Nanobody design against Thermotoga maritima TM_1000

The target was the UPF0332 protein TM_1000 from Thermotoga maritima.

Target sequence: MNEKEKIIEYWRRRARECLDDAKLLLKNERLHSAVNRIYYALFYQVSALLLAKGLSFSKHSGVLAAFNREFVKTGKVNKELGKFYNRMFEHRKTGDYGELVEFEEENVKDWIRKAEGFLDAIEKLIEDLKRA

Starting nanobody, numbered sequentially along the chain: QVQLVESGGGMVQPGGSLRLSCAASGFDLLFYTLSWVRRAPGKGPEWVSVINVVNDKISYADSVEGRFTISRDNAKNTLYLQMNSLKPEDTALYYCARERFYGGEYYIDYWGQGTQVTVSS

The predicted pose of the binder on its target:
């Protein structure tokens, strides 16, 4: 496994770990923290995907822009997955900057379920790129 | 709680048509790969059709391509299988399935109870 592949695998592992953390945080009624972990699950997985295409970024907004440009706008990723990443990006910004926001437990449960499907979809794309 | 409930099966003559439905609850079907799998009497499961979550790519088994059409309705959270030009060999219990992709492999994590399709004169 070359160095790039080791980094991709590390980020894929981090993505799943973040989602597991979100589930634990939800169980403990830590909704803001859970939302943060949901976003980072998506972020790590998308970062792994972009690195599989030889792209990496120092800023979260660069990852978002590249994901939309390279995968969503081209139809390689369905629009609902793209909308979900955008939504979680915005929720992370709101929570991280100390804005007064209340998240509902049922919404966080829904977002965790969607994040699970999102991680699977992106993992499939990563595997397809490795075989191409 | 994840549930998949199939309906629309029945008896039909060769050359006939049926539309199967799979009502999903406990998850948004747009965020998962969904498939139809069938089991003929005395045989193991046979994959029939799939909508892949990544880019909504649709694939069919060779034995049904051109005759069956998979689709979904997001508003109803429901998967469909339109079955045309039915043959006796299409007789089977038809299942709706939710698939996961993890560790480089697909696997089914939830099945429906199945709906029976019988094609005979």
């Amino acid at each position: 496994m070359n160095e790039k592949e080791k980094i991709i695998e590390y980020w894929r592992r981090r993505a799943r770990e973040c989602l597991d953390d979100a589930k634990l945080l939800l169980k403990n009624e830590r909704l803001h923290s859970a939302v943060n972990r949901i976003y980072y699950a998506l972020f790590y997985q998308v970062s792994a995907l972009l690195l599989a295409k030889g792209l990496s970024f120092s800023k979260h907004s660069g990852v978002l822009a590249a994901f939309n440009r390279e995968f969503v706008k081209t139809g390689k990723v369905n629009k609902e997955l793209g909308k979900f990443y955008n939504r979680m990006f915005e929720h992370r910004k709101t929570g991280d900057y100390g804005e007064l926001v209340e998240f509902e437990e049922e919404n966080v449960k829904d977002w965790i379920r969607k994040a699970e499907g999102f991680l699977d979809a992106i993992e499939k794309l990563i595997e397809d790129l490795k075989r191409a | 709680q994840v549930q998949l409930v199939e309906s629309g099966g029945g008896m039909v003559q060769p050359g006939g048509s049926l539309r199967l439905s799979c009502a999903a609850s406990g998850f948004d079907l747009l965020f998962y790969t969904l498939s139809w799998v069938r089991r003929a009497p005395g045989k193991g499961p046979e994959w029939v059709s799939v909508i892949n979550v990544v880019n909504d790519k649709i694939s069919y088994a060779d034995s049904v391509e051109g005759r069956f059409t998979i689709s979904r309705d997001n508003a109803k959270n429901t998967l469909y299988l339109q079955m045309n030009s039915l043959k006796p060999e299409d007789t089977a219990l038809y299942y709706c399935a939710r698939e996961r992709f993890y560790g480089g492999e697909y696997y089914i994590d939830y099945w429906g109870q199945g709906t029976q399709v019988t094609v005979s004169s």

All structures and binding outcomes here were predicted by computer, and none was measured.

1. The first round made L30V/F101Y/Y102R. In CDR1, L30 had rested on target E80. In CDR3, F101 had lain against target E123, K124 and E127 with a backbone hydrogen bond to D120, and Y102 had touched target R16. The design ranked slightly better, and all three mutations were kept. The new residues retained those partners, although R102 put a positive charge beside R16. Binder D28 gained a salt bridge to target K114 while nearing D110, and binder R98 and R100 lost their bridges to target E116. No single mutation could be credited.

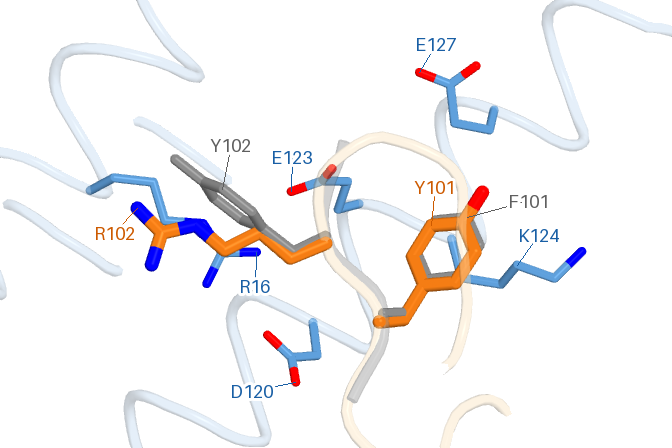
F101Y/Y102R near target R16, D120, E123, K124 and E127, with old side chains gray, new ones orange and target residues blue. The close-ups each come from a single predicted structure, whose polar contacts are dashed; a bond that most other predictions lack is treated as absent in the text.

2. Y101N/Y106L replaced two CDR3 tyrosines, the first lying across target E123, K124 and E127 and the second against K124. The predicted effect was strongly negative, and the pair was dropped. N101 hydrogen-bonded to target R16, D120 and E127 but lost the ring's packing, while L106 found no lasting partner. Aromatic rings probably covered these long, charged side chains in a way that extra hydrogen bonds could not replace.

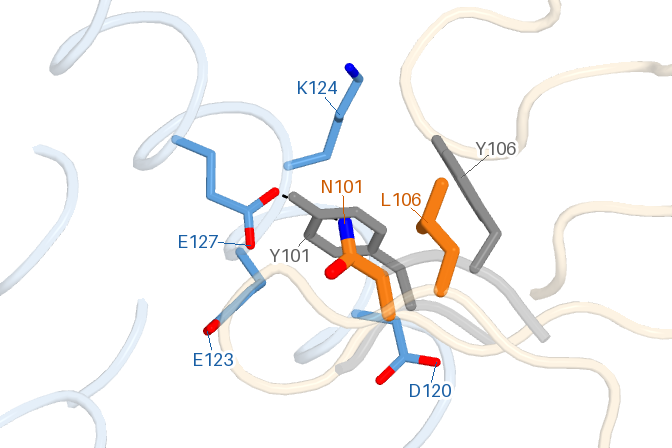
Y101N/Y106L with target D120, E123, K124 and E127.

3. G104N added a side chain to a CDR3 glycine that only grazed target E123. It ranked level with the best design so far and was not adopted. N104 reached target E127, but that contact apparently added little.

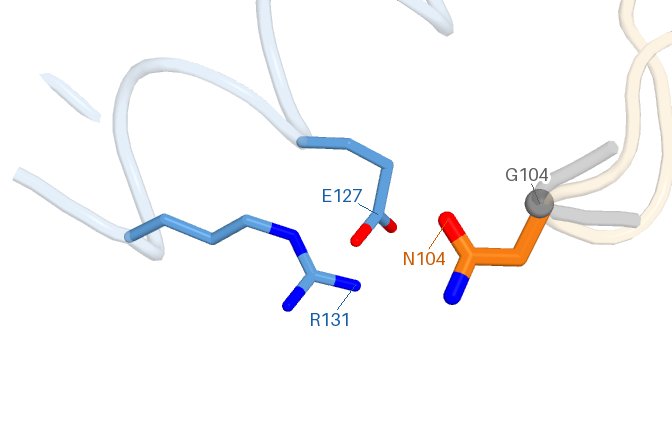
G104N with target E127 and R131.

4. V30Y/N55T changed the valine on target E80 and a CDR2 asparagine that brushed target G75, K76 and N78. The pair ranked worse and was discarded. Y30 stayed on E80 and added a backbone hydrogen bond to N78, and T55 settled against K76. However, binder D28 lost its salt bridge to target K114 and binder V54 left target L125, suggesting that the loops had shifted at some cost.

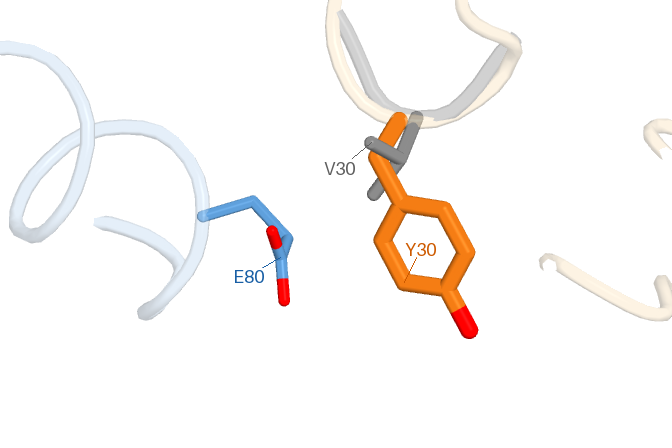
V30Y beside target E80.

5. V30L/Y32L altered two CDR1 residues. V30 had touched target E80, while Y32 had covered target G117 and hydrogen-bonded to E116 and the R113 backbone. The predicted effect was negative, so neither mutation was kept. L30 still touched E80, but L32 made no stable contact. The likelier cause was the missing ring at 32, since a helix glycine such as G117 leaves a shallow patch that a flat side chain can cover.

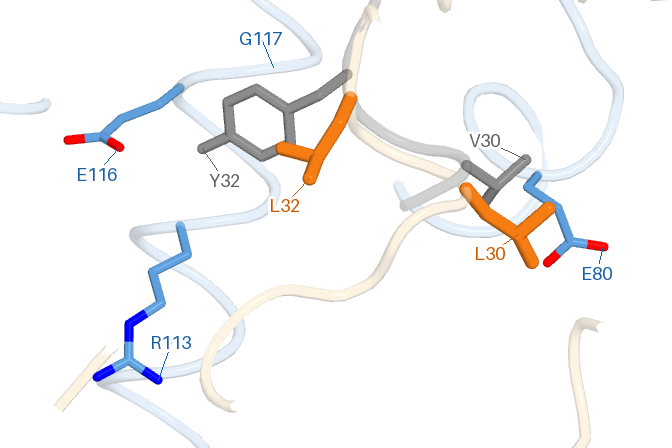
V30L/Y32L with target E80, R113, E116 and G117.

6. Y32F removed only the hydroxyl from the tyrosine that sat on target G117 and hydrogen-bonded to R113 and E116. It ranked better and became the best design so far. F32 gave up both hydrogen bonds and lay against E116 and G117, while binder R100 regained its packing and salt bridge with E116. The ring seemed to be the useful part, and the hydroxyl may have competed with R100 for that glutamate.

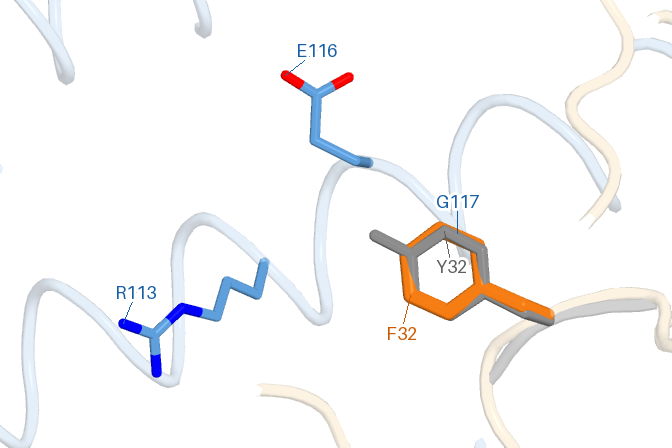
Y32F with target R113, E116 and G117.

7. Next came V54Y/E99V/G103T. In CDR2, V54 had touched target A121, K124 and L125 and shared a backbone hydrogen bond with N78. In CDR3, E99 had skimmed target D120, and the G103 backbone had bonded to target E123. The combination ranked worse and was set aside. Y54 kept the valine's contacts and added a hydrogen bond to target D128, T103 kept its backbone bond, and V99 had no steady partner. Binder R100 again lost its hold on target E116, a plausible cost that could not be traced to one mutation.

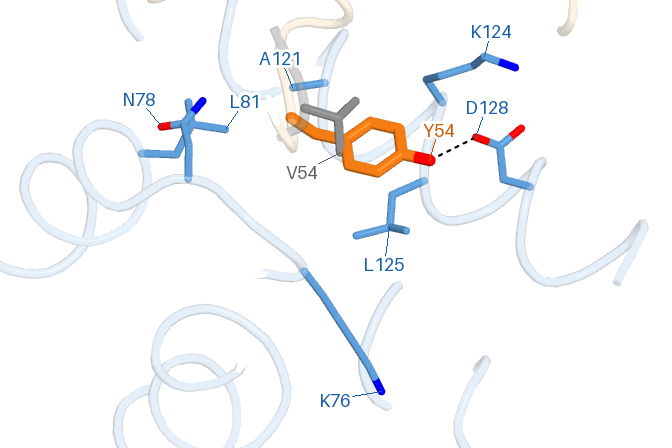
V54Y among target K76, N78, L81, A121, K124, L125 and D128.

8. N52Y/V53S changed neighbors in CDR2. N52 had made no persistent contact, whereas V53 had touched target A121 and bonded through its backbone to N78. The predicted effect was slightly positive, and both were carried forward. Y52 also lacked a steady partner, S53 kept only the backbone bond, and binder V54 lost contact with target K124. The contacts did not explain the gain.

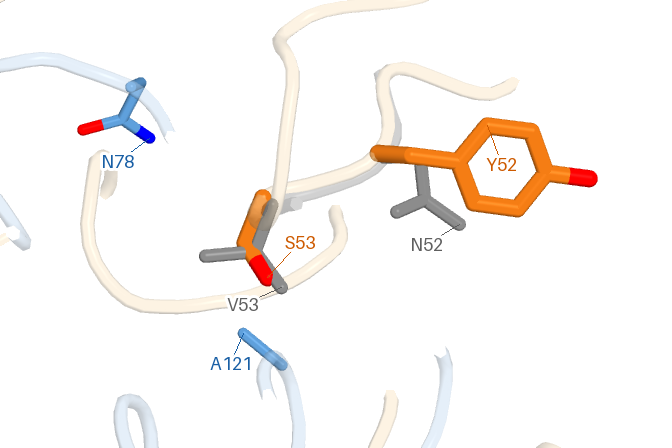
N52Y/V53S with target N78 and A121.

9. V54I/Y101F enlarged the valine on target A121 and L125 and took the hydroxyl off the ring spanning target E123, K124 and E127. This ranked worse than the best design so far and was not retained. I54 added a contact with target V77, F101 kept all the tyrosine's contacts, and binder R102 stopped packing against target R16. Crowding by isoleucine was one possible cause, though the mutations were not separated.

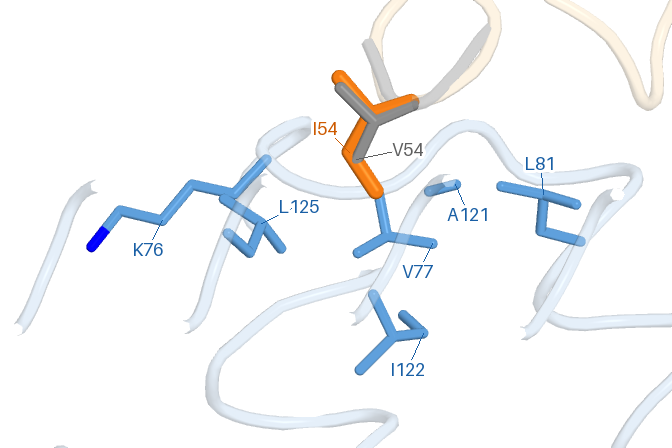
V54I among target K76, V77, L81, A121, I122 and L125.

10. L34M/E99M placed methionines at a CDR1 and a CDR3 position, neither in regular contact with the target. The design ranked slightly better, and both mutations stayed. Neither methionine engaged the target, so any benefit was presumably indirect, perhaps through loop packing or the removal of a negative charge near an acidic stretch of the target.

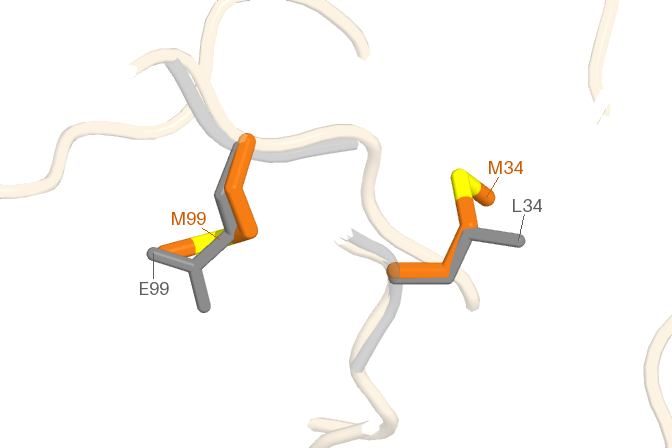
L34M/E99M, with no target residue near enough to be drawn.

11. Y101Q/Y106D put polar side chains in place of the ring on target E123, K124 and E127 and the second ring on K124. The predicted effect was negative, and the tyrosines remained. Q101 lay against target D120, E123 and K124, with backbone bonds to R16 and D120, but missed E127. D106 had no lasting contact. As in round 2, removing both rings appeared costly, although their separate shares were unknown.

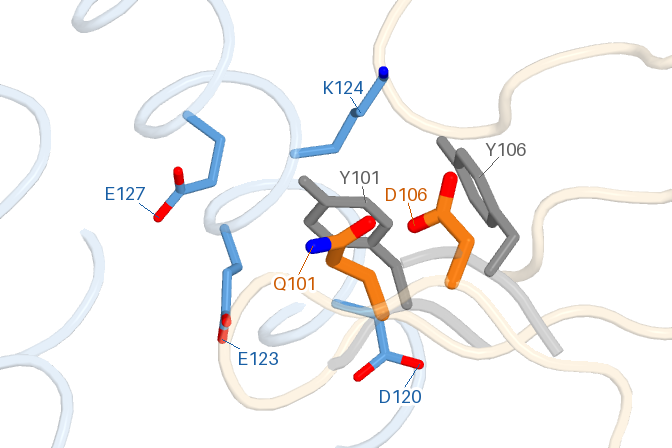
Y101Q/Y106D with target D120, E123, K124 and E127.

12. V54I/R100L changed the valine on target A121 and L125, along with the CDR3 arginine that formed salt bridges to target E116 and D120 near R16. It ranked far worse and was rejected. I54 additionally touched target V77 and I122, while L100 merely rested on D120. Binder R102 picked up a salt bridge to D120, evidently without making up the loss. Since V54I had accompanied a smaller drop in round 9, losing the arginine's charge pairing was probably a major cost.

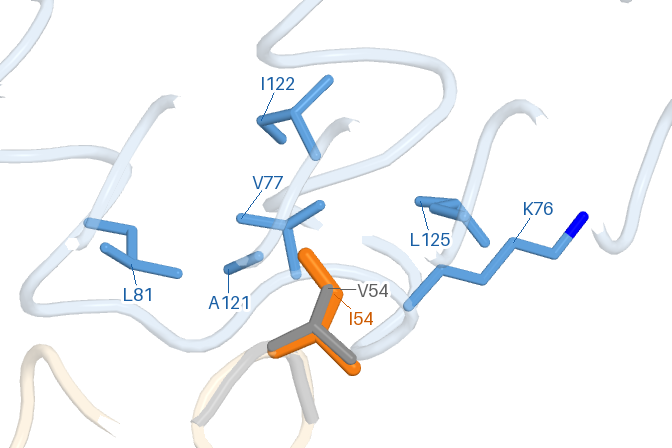
V54I with target K76, V77, L81, A121, I122 and L125.

13. D28W replaced a CDR1 aspartate that formed a salt bridge with target K114 but sat near the like charge of D110. The ranking was essentially unchanged, and D28 stayed. W28 hydrogen-bonded to D110 and leaned on K114. The new contacts and the relief of repulsion may have roughly balanced the lost bridge.

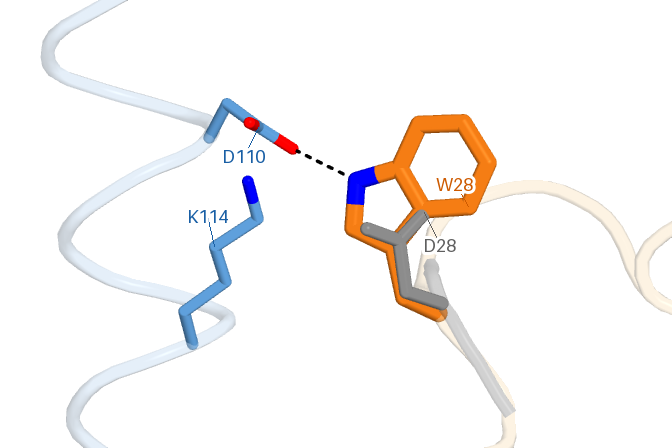
D28W with target D110 and K114.

14. D56G/M99E removed a CDR2 side chain that lightly touched target N78 and restored glutamate at 99, where methionine had no steady partner. A slightly negative predicted effect left the best design so far in place. Neither new residue held a target contact. The result was consistent with a mild preference for methionine over glutamate at 99, but a more flexible CDR2 could equally have accounted for it.

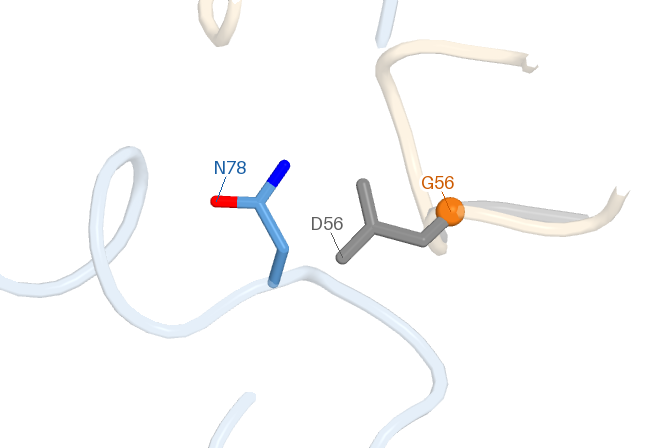
D56G near target N78.

15. N55Y/G104K enlarged two residues in marginal contact, N55 with target G75, K76 and N78 and G104 with target E123. The predicted effect was neutral, and neither was adopted. Y55 lay against target K76, L125 and D128, hydrogen-bonding to D128 and the K76 backbone. K104 touched target E127 but approached the positive K130, and binder V54 lost its backbone bond to target N78. Gains and losses may have canceled.

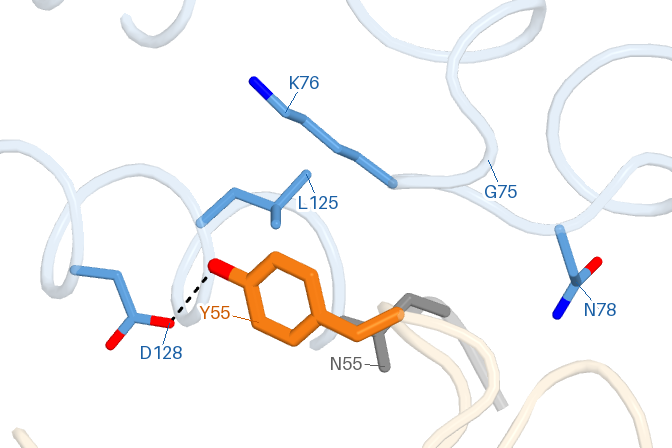
N55Y with target G75, K76, N78, L125 and D128.

16. V30L/Y101F restored two starting residues, where V30 had touched target E80 and Y101 had spanned target E123, K124 and E127. The design ranked about the same and was not taken forward. F101 reproduced the tyrosine's contacts, L30 only brushed target N78 and E80, and binder D28 lost both its bridge to target K114 and its proximity to D110. The hydroxyl at 101 thus looked dispensable, which made V54I the likelier liability in round 9.

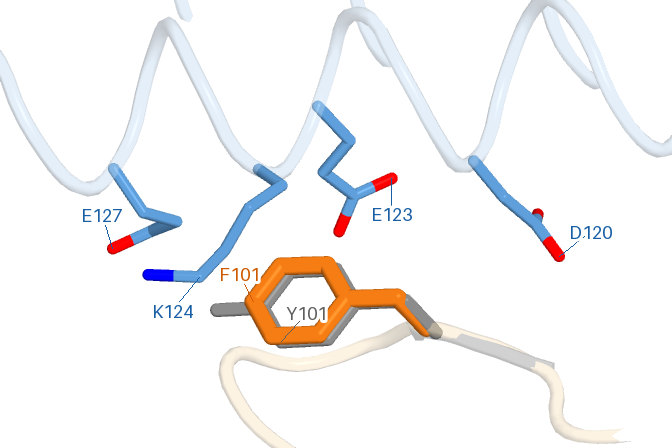
Y101F with target D120, E123, K124 and E127.

The best design overall came from round 10 and carried L30V/Y32F/L34M/N52Y/V53S/E99M/F101Y/Y102R. It ranked far better than the starting nanobody, and its interface was predicted with confidence.

Final sequence: QVQLVESGGGMVQPGGSLRLSCAASGFDLVFFTMSWVRRAPGKGPEWVSVIYSVNDKISYADSVEGRFTISRDNAKNTLYLQMNSLKPEDTALYYCARMRYRGGEYYIDYWGQGTQVTVSS

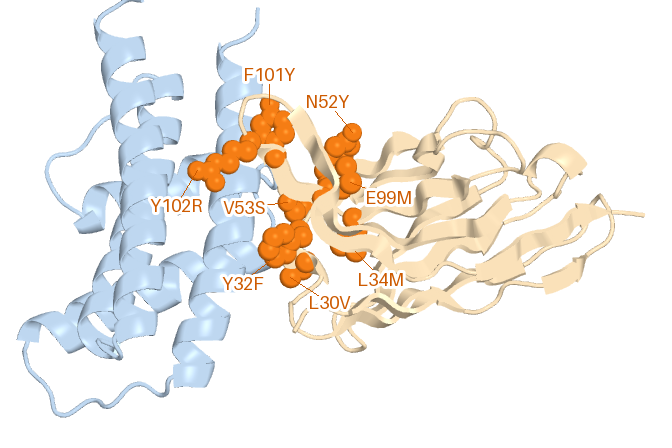
The final complex, with the target pale blue, the binder pale orange and side chains that differ from the start as orange spheres.

Taken together, the predictions favored a binder that laid aromatic rings along the target's helical surface and paired an arginine with its acidic residues. At binder position 32, phenylalanine over target E116 and G117 was preferred to tyrosine, the only gain isolated to one mutation. Binder R100 bridged target E116 and D120. Either tyrosine or phenylalanine at 101 covered target E123, K124 and E127, with binder Y106 also on K124. Binder F31, never varied, sat against target L81, F84 and K114.

In CDR2, the predictions favored a compact valine at 54 against target A121 and L125, with the backbones of binder 53 and 54 bonded to target N78. They disfavored designs with leucine at 32 or 100, with both rings at 101 and 106 removed, or with isoleucine or tyrosine at 54, although each of these was tested only in combination. Larger side chains in D28W, G104N and N55Y/G104K added contacts without improving predicted binding, and extra hydrogen bonds alone were a poor guide to which design ranked better.